# Shaping a minibinder for a glutaredoxin domain

The target is a glutaredoxin domain-containing protein from unclassified Straboviridae, and the sequence here may be one domain of it.

Target sequence: MQIEIYGVLAPPEYCYACHKLKSLLDENKIDYEWRTCIIFNDGIQYHRKVIQELADRVGQNKLVFTYPVIFVNGQRTKYLDFMDLLMLED

The binder is a 92-residue miniprotein that starts as: GVPLTFDEKKYEKLTVAKLKRAAKYMHAILMEGKAGMFSANQLKEAIRVLKRMRKFFEKELKKYPENEPLYALAISNAGSNIEILEGILKAQ

Predicted starting complex, target first:
């Protein structure tokens, strides 16, 4: 299963879902590719090249997303659907 | 990065308290795994507050596009939190 996550690298209060997702995958030793779109490092910084790649990938003109954006085997998957997918395996 | 230029003065004291409560619910749910501790009415209230907060930042982004880095992040965070709470509410 190939997992790619476009996300926010910041204290949890800036994206609780990003933090929970990363922690869950790390705790269960599940491999994933993390692609940082926004980082908080003495201020908010956009990785515009990464965000543009995401926008091109989903066919969206605007560069505003609800993070995290998850792809499972190349298919965009909603956060809660992804969590359900993980819970089906033991 | 771009410093945050909007001011907390645009939030009434009551609105700030409601935002802090919604953040507390999200922390309890996602960081502590305590989703079952909240009633349907509490989840609905948190969703309503988050939707109002998202609308506020969407309006601010139109007025002050130079603050896009902070406002877009706040919109994103509110959006993901709403989606999670709605899913939990539906599954109850």
């Amino acid at each position: 299963m190939q997992i790619e996550i476009y996300g926010v690298l910041a204290p949890p209060e800036y994206c609780y879902a990003c933090h929970k997702l990363k922690s869950l995958l790390d705790e269960n030793k599940i491999d994933y590719e993390w692609r940082t779109c926004i980082i908080f490092n003495d201020g908010i910084q956009y990785h515009r090249k990464v965000i543009q790649e995401l926008a091109d990938r989903v066919g969206q003109n605007k560069l505003v997303f609800t993070y995290p954006v998850i792809f499972v085997n190349g298919q965009r998957t909603k956060y809660l659907d992804f969590m359900d997918l993980l819970m089906l395996e033991d | 990065g771009v410093p945050l230029t909007f001011d907390e003065k645009k939030y009434e004291k009551l609105t700030v308290a409601k935002l802090k409560r919604a953040a507390k619910y999200m922390h309890a749910i996602l960081m502590e795994g305590k989703a079952g501790m909240f009633s349907a009415n509490q989840l609905k209230e948190a969703i309503r507050v988050l939707k109002r907060m998202r609308k506020f930042f969407e309006k601010e982004l139109k007025k002050y596009p130079e603050n896009e880095p902070l406002y877009a992040l706040a919109i994103s965070n509110a959006g993901s939190n709403i989606e999670i709470l709605e899913g939990i509410l539906k599954a109850q």

The target site offers aromatic rings (Tyr14, Tyr16, Phe40, Tyr46, Tyr79), aliphatic side chains (Ile44, Val64, Leu80), a positively charged Arg48 and accessible backbone around Glu13 and Tyr67. The starting binder meets it with helices 1 and 3. Every structure and binding effect described here, however plausible, is computed rather than measured.

Each variant is made from the best design so far. Below, residues belong to the binder unless marked as the target's.

## Variant 1

Q: Tyrosine goes in place of His27, glycine of Leu73, alanine of Ser80 and arginine of Ile84. His27 rests on target Tyr16, Leu73 on target Val8, Tyr14 and Ile44, and Ile84 on target Tyr79; Ser80 only grazes the site. Can this variant out-bind the starting design?

A: No, it is predicted to fall short, and no reliable pose emerges. Stripping away the hydrophobic side chain of Leu73 is a plausible cause, though the other replacements may contribute.

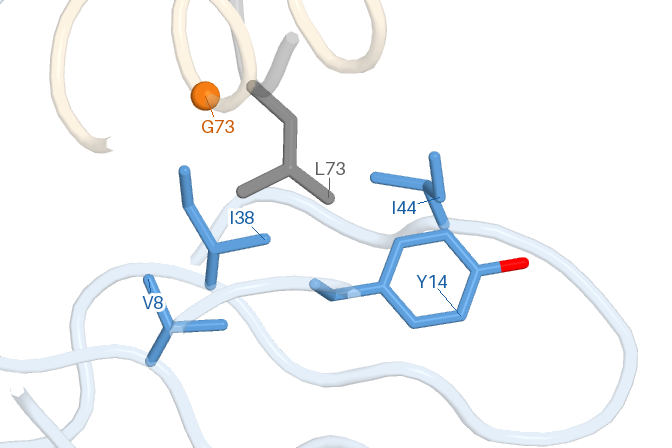
Glycine (orange) in place of Leu73 (gray), overlaid on the earlier pose, with target Val8, Tyr14, Ile38 and Ile44 (blue). The close-ups each come from a single predicted structure, whose polar contacts are dashed; the text follows the consensus of the predictions, so the two can differ.

## Variant 2

Q: Ala72 lies against target Val64, and Ile84 against target Tyr79. Would glycine in place of Ala72 and leucine in place of Ile84 be a step backward?

A: Yes, predicted binding worsens, and the binder's placement becomes uncertain. Glycine may loosen helix 3 while removing a small contact.

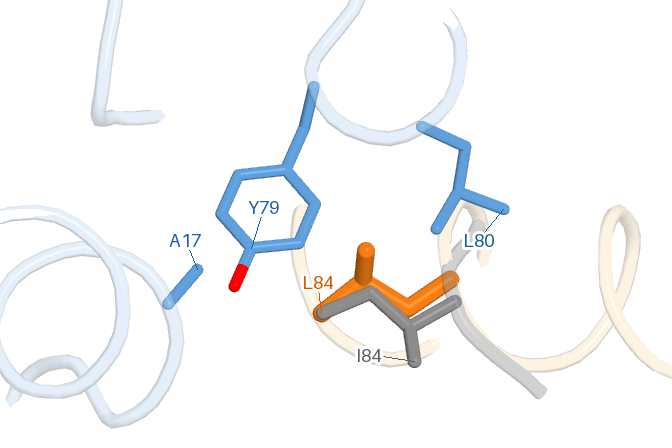
Leucine in place of Ile84, with target Ala17, Tyr79 and Leu80.

## Variant 3

Q: Gly1 has no lasting target contact, while Ser76 hydrogen-bonds to the backbone of target Phe65 and Tyr67. With tyrosine in place of Gly1 and aspartate in place of Ser76, would binding suffer?

A: Yes, it is expected to suffer, with no dependable pose. Aspartate lacks serine's hydroxyl donor and probably brings an unwelcome charge against the target backbone.

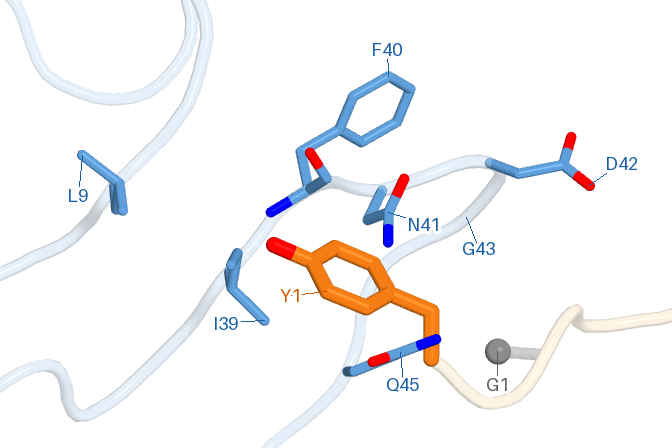
Tyrosine in place of Gly1, overlaid on the earlier pose, with target Phe40, Asn41 and Asp42.

## Variant 4

Q: Glu83 brushes target Lys78, Tyr79 and Leu80, and Ile84 leans on that same tyrosine. Does valine in place of Glu83, with threonine in place of Ile84, do anything to binding?

A: Yes, it weakens computed binding and leaves the pose unresolved. Both newcomers are short and beta-branched, and polar threonine may cover the aromatic ring poorly.

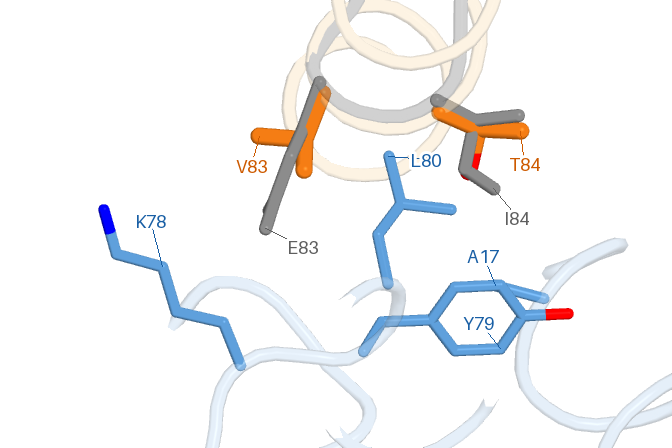
Valine and threonine in place of Glu83 and Ile84, overlaid on the earlier pose, with target Lys78, Tyr79 and Leu80.

## Variant 5

Q: Glycine goes in place of Pro69, aspartate of Ala72, threonine of Asn81 and alanine of Gly87. Pro69 and Ala72 meet target Tyr46 and Val64 respectively; the other two hardly reach the target. Can this variant out-bind the starting design?

A: No, the prediction is a tie, so the starting design stays. Gly69 keeps a backbone hydrogen bond to target Tyr46 but loses the packing, and Asp72 still meets target Val64. Asn77 gains contacts with target Cys15 and Tyr16, perhaps offsetting losses elsewhere.

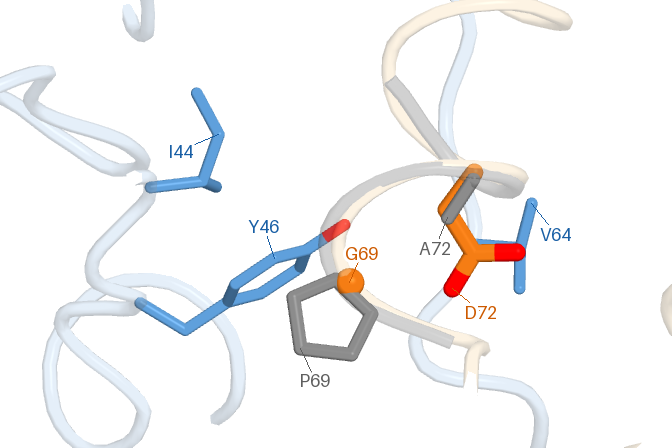
Glycine and aspartate in place of Pro69 and Ala72, with target Ile44, Tyr46 and Val64.

## Variant 6

Q: Alanine goes in place of Lys10, glutamate of Lys62, methionine of Glu83 and leucine of Ile84. Neither lysine steadily touches the target; Glu83 skims target Tyr79 and its neighbours, and Ile84 sits on that ring. Would this be a step backward?

A: No, it is a large predicted step forward, and all four replacements are carried on. Met83 settles against target Tyr79 and Leu80, while Leu84 spans target Tyr16, Ala17 and Tyr79. Leu73 also reaches target Phe40.

Broader hydrophobic coverage is the likely reason, although no replacement is isolated. Leu84 also appears in variant 2, so it is no guarantee of improvement.

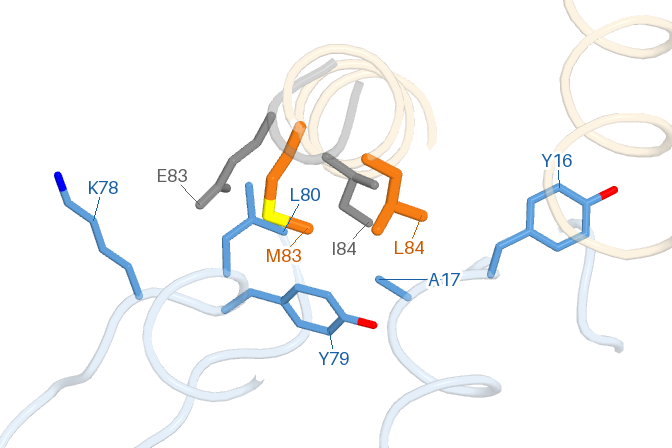
Methionine and leucine in place of Glu83 and Ile84, with target Tyr16, Ala17, Tyr79 and Leu80.

## Variant 7

Q: Leu70 just reaches target Ile44, and Gly79 just reaches target Thr66. With methionine in place of Leu70 and threonine in place of Gly79, would binding suffer?

A: Yes, modelled binding suffers badly. Met70 makes a backbone hydrogen bond to target Tyr46 and Thr79 presses on target Thr66, but Glu68 loses its salt bridge to target Arg48. Added bulk at position 79 may shift the helix.

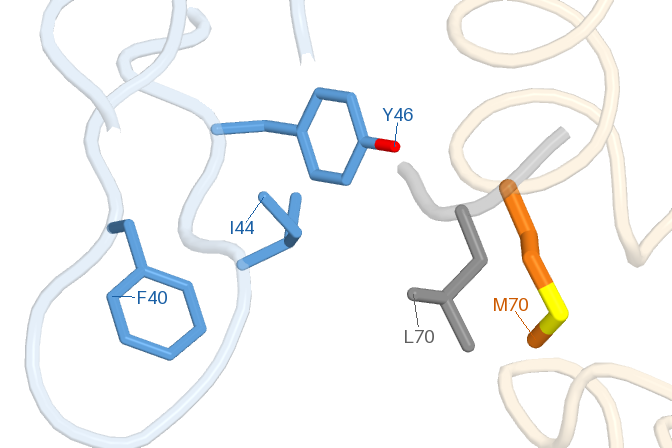
Methionine in place of Leu70, with target Phe40, Ile44 and Tyr46.

## Variant 8

Q: Met26 lightly touches target Tyr16, as Gly79 does target Thr66. Does alanine in place of Met26, with isoleucine in place of Gly79, affect binding at all?

A: Yes, it greatly weakens predicted binding, and no convincing complex forms. This again suggests little room for a side chain at position 79.

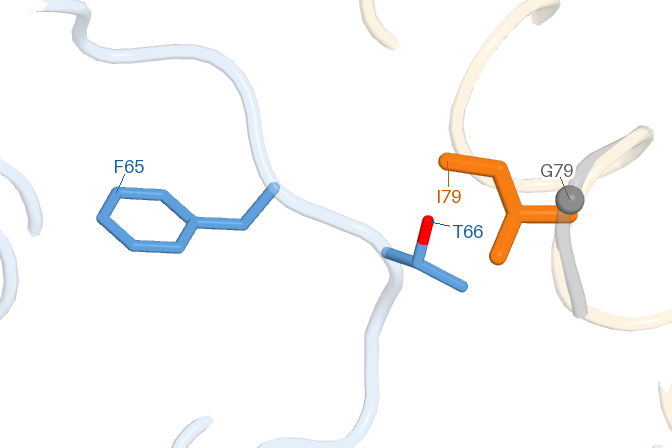
Isoleucine in place of Gly79, overlaid on the earlier pose, with target Phe65 and Thr66.

## Variant 9

Q: Leu61 grazes target Val64, and Gly87 grazes target Leu80. Can a variant with phenylalanine in place of Leu61 and asparagine in place of Gly87 out-bind the best design so far?

A: No, it is computed to fall short. Both new side chains sit more fully against those partners, and Leu19 gains target Tyr14, so the contacts do not explain the loss.

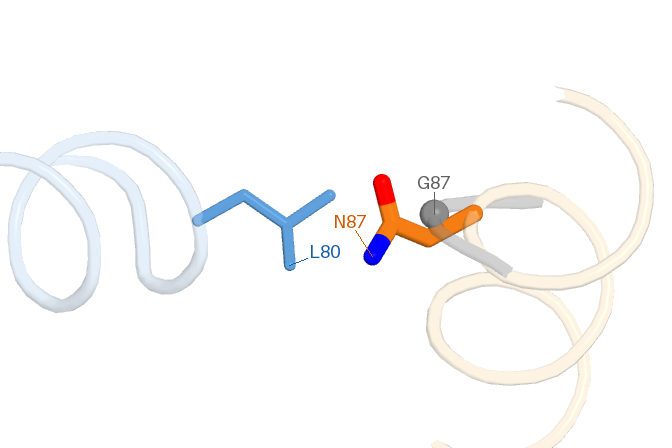
Asparagine in place of Gly87, with target Leu80.

## Variant 10

Q: Tryptophan goes in place of His27, valine of Leu73, and phenylalanine of both Pro69 and Ser76. His27 brushes target Tyr16, and Pro69 covers target Ile44 and Tyr46. Leu73 nestles among target Val8, Tyr14, Ile38, Phe40 and Ile44, while Ser76 hydrogen-bonds to the backbone of target Tyr67. Would this be a step backward?

A: Yes, expected binding worsens sharply, without a trustworthy pose. Valine may underfill the hydrophobic patch, and Phe76 has no hydroxyl to offer.

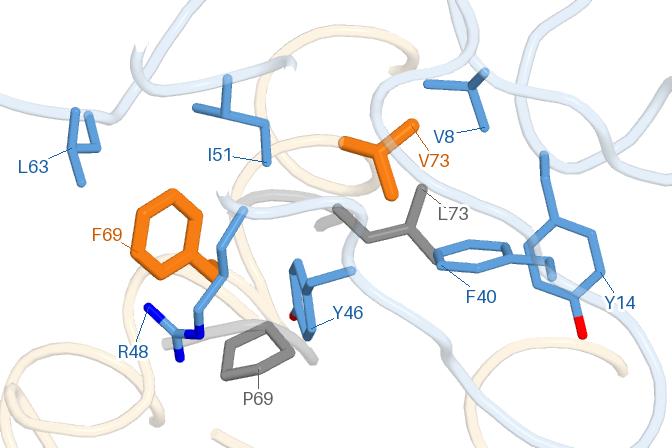
Valine and phenylalanine in place of Leu73 and Pro69, with target Val8, Tyr14, Phe40 and Tyr46.

## Variant 11

Q: Glutamate goes in place of Leu61, phenylalanine of Pro69, lysine of Ile75 and alanine of Ser76. Ile75 and, faintly, Leu61 touch target Val64; Pro69 meets target Ile44 and Tyr46, and Ser76 bonds to the target backbone. Would binding suffer?

A: Yes, it is predicted to suffer severely, and the pose is uncertain. Charges beside nonpolar target Val64, a bulky ring at position 69 and the missing hydroxyl could each contribute.

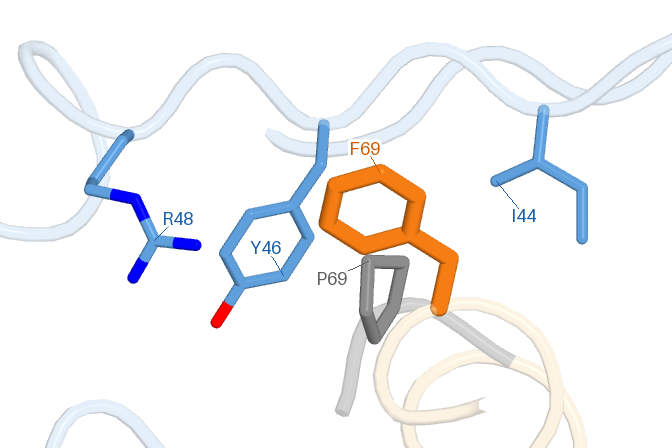
Phenylalanine in place of Pro69, with target Ile44, Tyr46 and Arg48.

## Variant 12

Q: Pro69 fits against target Ile44 and Tyr46, and Ser76 bonds to target Tyr67. Does tryptophan in place of Pro69, with isoleucine in place of Ser76, do anything to binding?

A: Yes, it weakens modelled binding greatly, leaving no clear pose. Both positions probably lie too close to the target for such large groups.

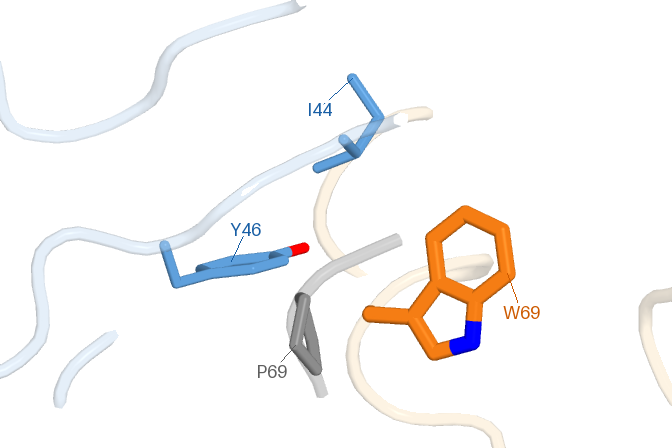
Tryptophan in place of Pro69, with target Ile44 and Tyr46.

## Variant 13

Q: Pro3 and Met37 sit in loops without steady target contact. Can a variant with lysine in place of each out-bind the best design so far?

A: Yes, it can, by a wide predicted margin, and both lysines are kept. Neither engages the target steadily, but Val16, Leu19 and Lys20 of helix 1 now gather on target Phe40, while a few contacts elsewhere disappear. The effect may be indirect, through loop shape or charge; the contacts do not show how.

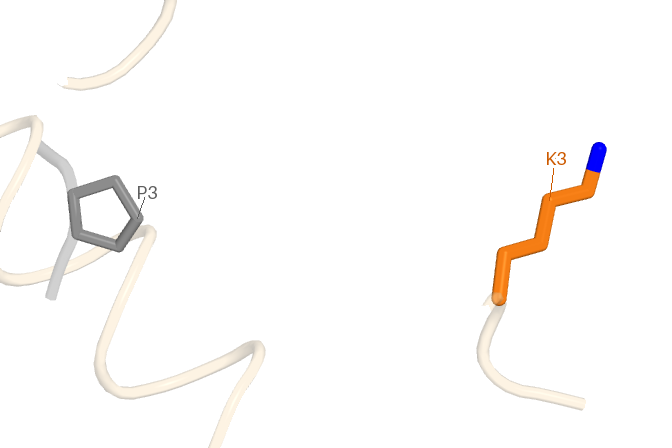
Lysine in place of Pro3, with the earlier binder overlaid on the new pose and no target residue near enough to draw.

## Variant 14

Q: Valine goes in place of Leu19, glutamine of Glu68, asparagine of Pro69 and lysine of Ser80. Leu19 touches target Phe40, Glu68 pairs with target Arg48, Pro69 covers target Ile44 and Tyr46, and Ser80 now hydrogen-bonds to the backbone of target Tyr67. Would this be a step backward?

A: Yes, computed binding is far worse, with no reliable placement. Neutral glutamine cannot form the salt bridge, and lysine probably crowds the space that serine fits.

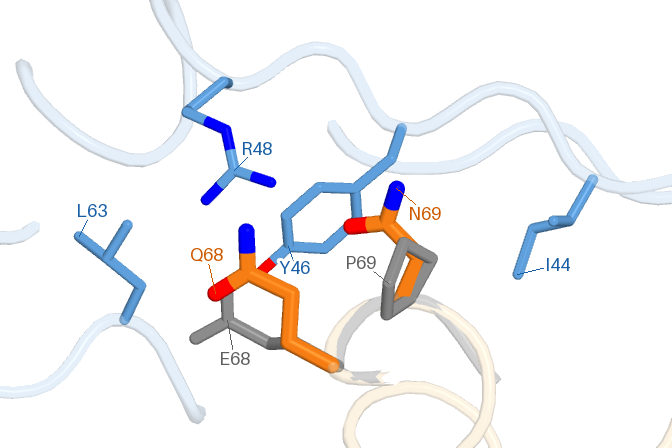
Glutamine and asparagine in place of Glu68 and Pro69, overlaid on the earlier pose, with target Ile44, Tyr46 and Arg48.

## Variant 15

Q: His27 lies against target Pro12, Glu13 and Tyr16, and Leu70 against target Ile44. With lysine in place of His27 and tyrosine in place of Leu70, would binding suffer?

A: No, it is expected to hold roughly steady, and neither replacement is kept. Lys27 retains only target Glu13, while Tyr70 still meets target Ile44. Both positions seem to allow some variety.

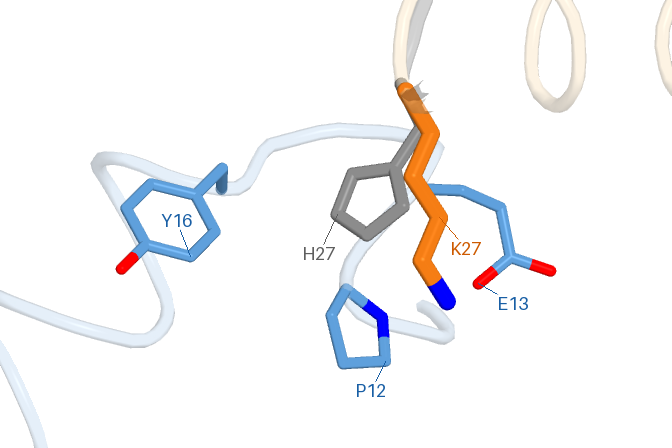
Lysine in place of His27, with target Pro12, Glu13 and Tyr16.

## Variant 16

Q: Ala72 rests on target Tyr46, and Ser76 both touches target Tyr67 and bonds to its backbone. Does glutamate in place of Ala72, with threonine in place of Ser76, change binding at all?

A: Yes, it weakens predicted binding. Yet Glu72 hydrogen-bonds to target Tyr46, and Thr76 to the backbone of target Phe65 and Tyr67. Glu68 loses its packing on target Tyr46, hinting at crowding, but the contacts give no clear explanation.

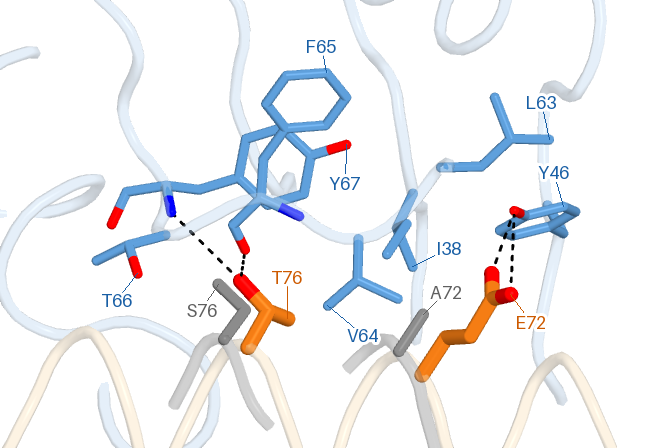
Glutamate and threonine in place of Ala72 and Ser76, with target Tyr46, Val64, Phe65 and Tyr67.

## Variant 17

Q: Asn77 hydrogen-bonds to the backbone of target Glu13 and leans on target Tyr14, while Gly79 skims target Thr66. Can a variant with lysine in place of Asn77 and arginine in place of Gly79 out-bind the best design so far?

A: No, it falls far short in the prediction and finds no settled pose. Long, charged side chains likely disrupt a close fit, and asparagine's amide is lost.

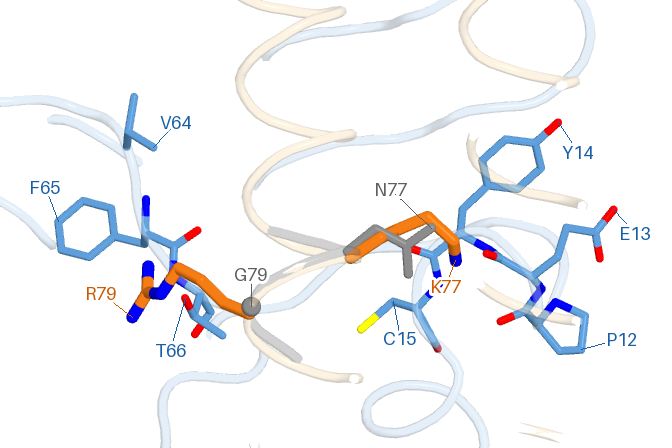
Lysine and arginine in place of Asn77 and Gly79, overlaid on the earlier pose, with target Glu13, Tyr14 and Thr66.

## What this target wants

The best design overall is variant 13, predicted to bind far better than the start. It carries Ala10, Glu62, Met83 and Leu84 from variant 6, plus Lys3 and Lys37.

Final sequence: GVKLTFDEKAYEKLTVAKLKRAAKYMHAILMEGKAGKFSANQLKEAIRVLKRMRKFFEKELEKYPENEPLYALAISNAGSNIMLLEGILKAQ

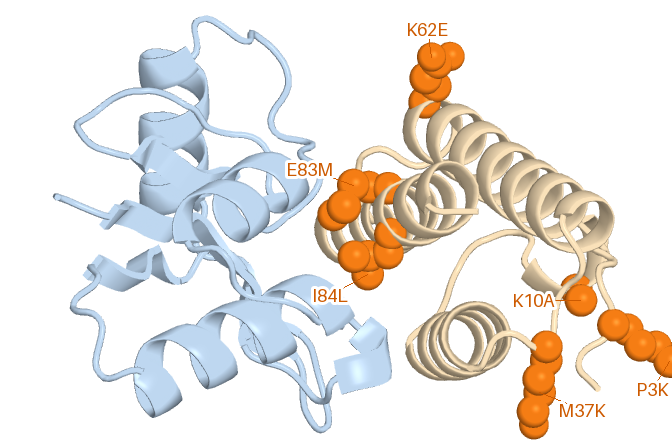
The final complex, with the target pale blue, the binder pale orange and side chains that differ from the start as orange spheres.

The predictions favor hydrophobic anchors along helix 3: Leu73 in the patch around target Tyr14 and Ile44, and Met83 with Leu84 over target Tyr79. Between them, they favor short polar side chains that bond to the target backbone, with Ser76 and Ser80 at target Tyr67 and Asn77 at target Glu13. Acidic Glu68 pairs with target Arg48, beside a compact Pro69.

Helix 1 adds Val16, Leu19 and Lys20 around target Phe40, and His27, Leu30 and Met31 around target Tyr16, while Lys34 pairs with target Asp90.

The predictions disfavor bulk at positions 69 and 79, shortening Leu73, and replacing Ser76, even with threonine. Because every variant combines replacements, these preferences are inferred from recurring patterns, and extra contacts alone do not ensure better predicted binding.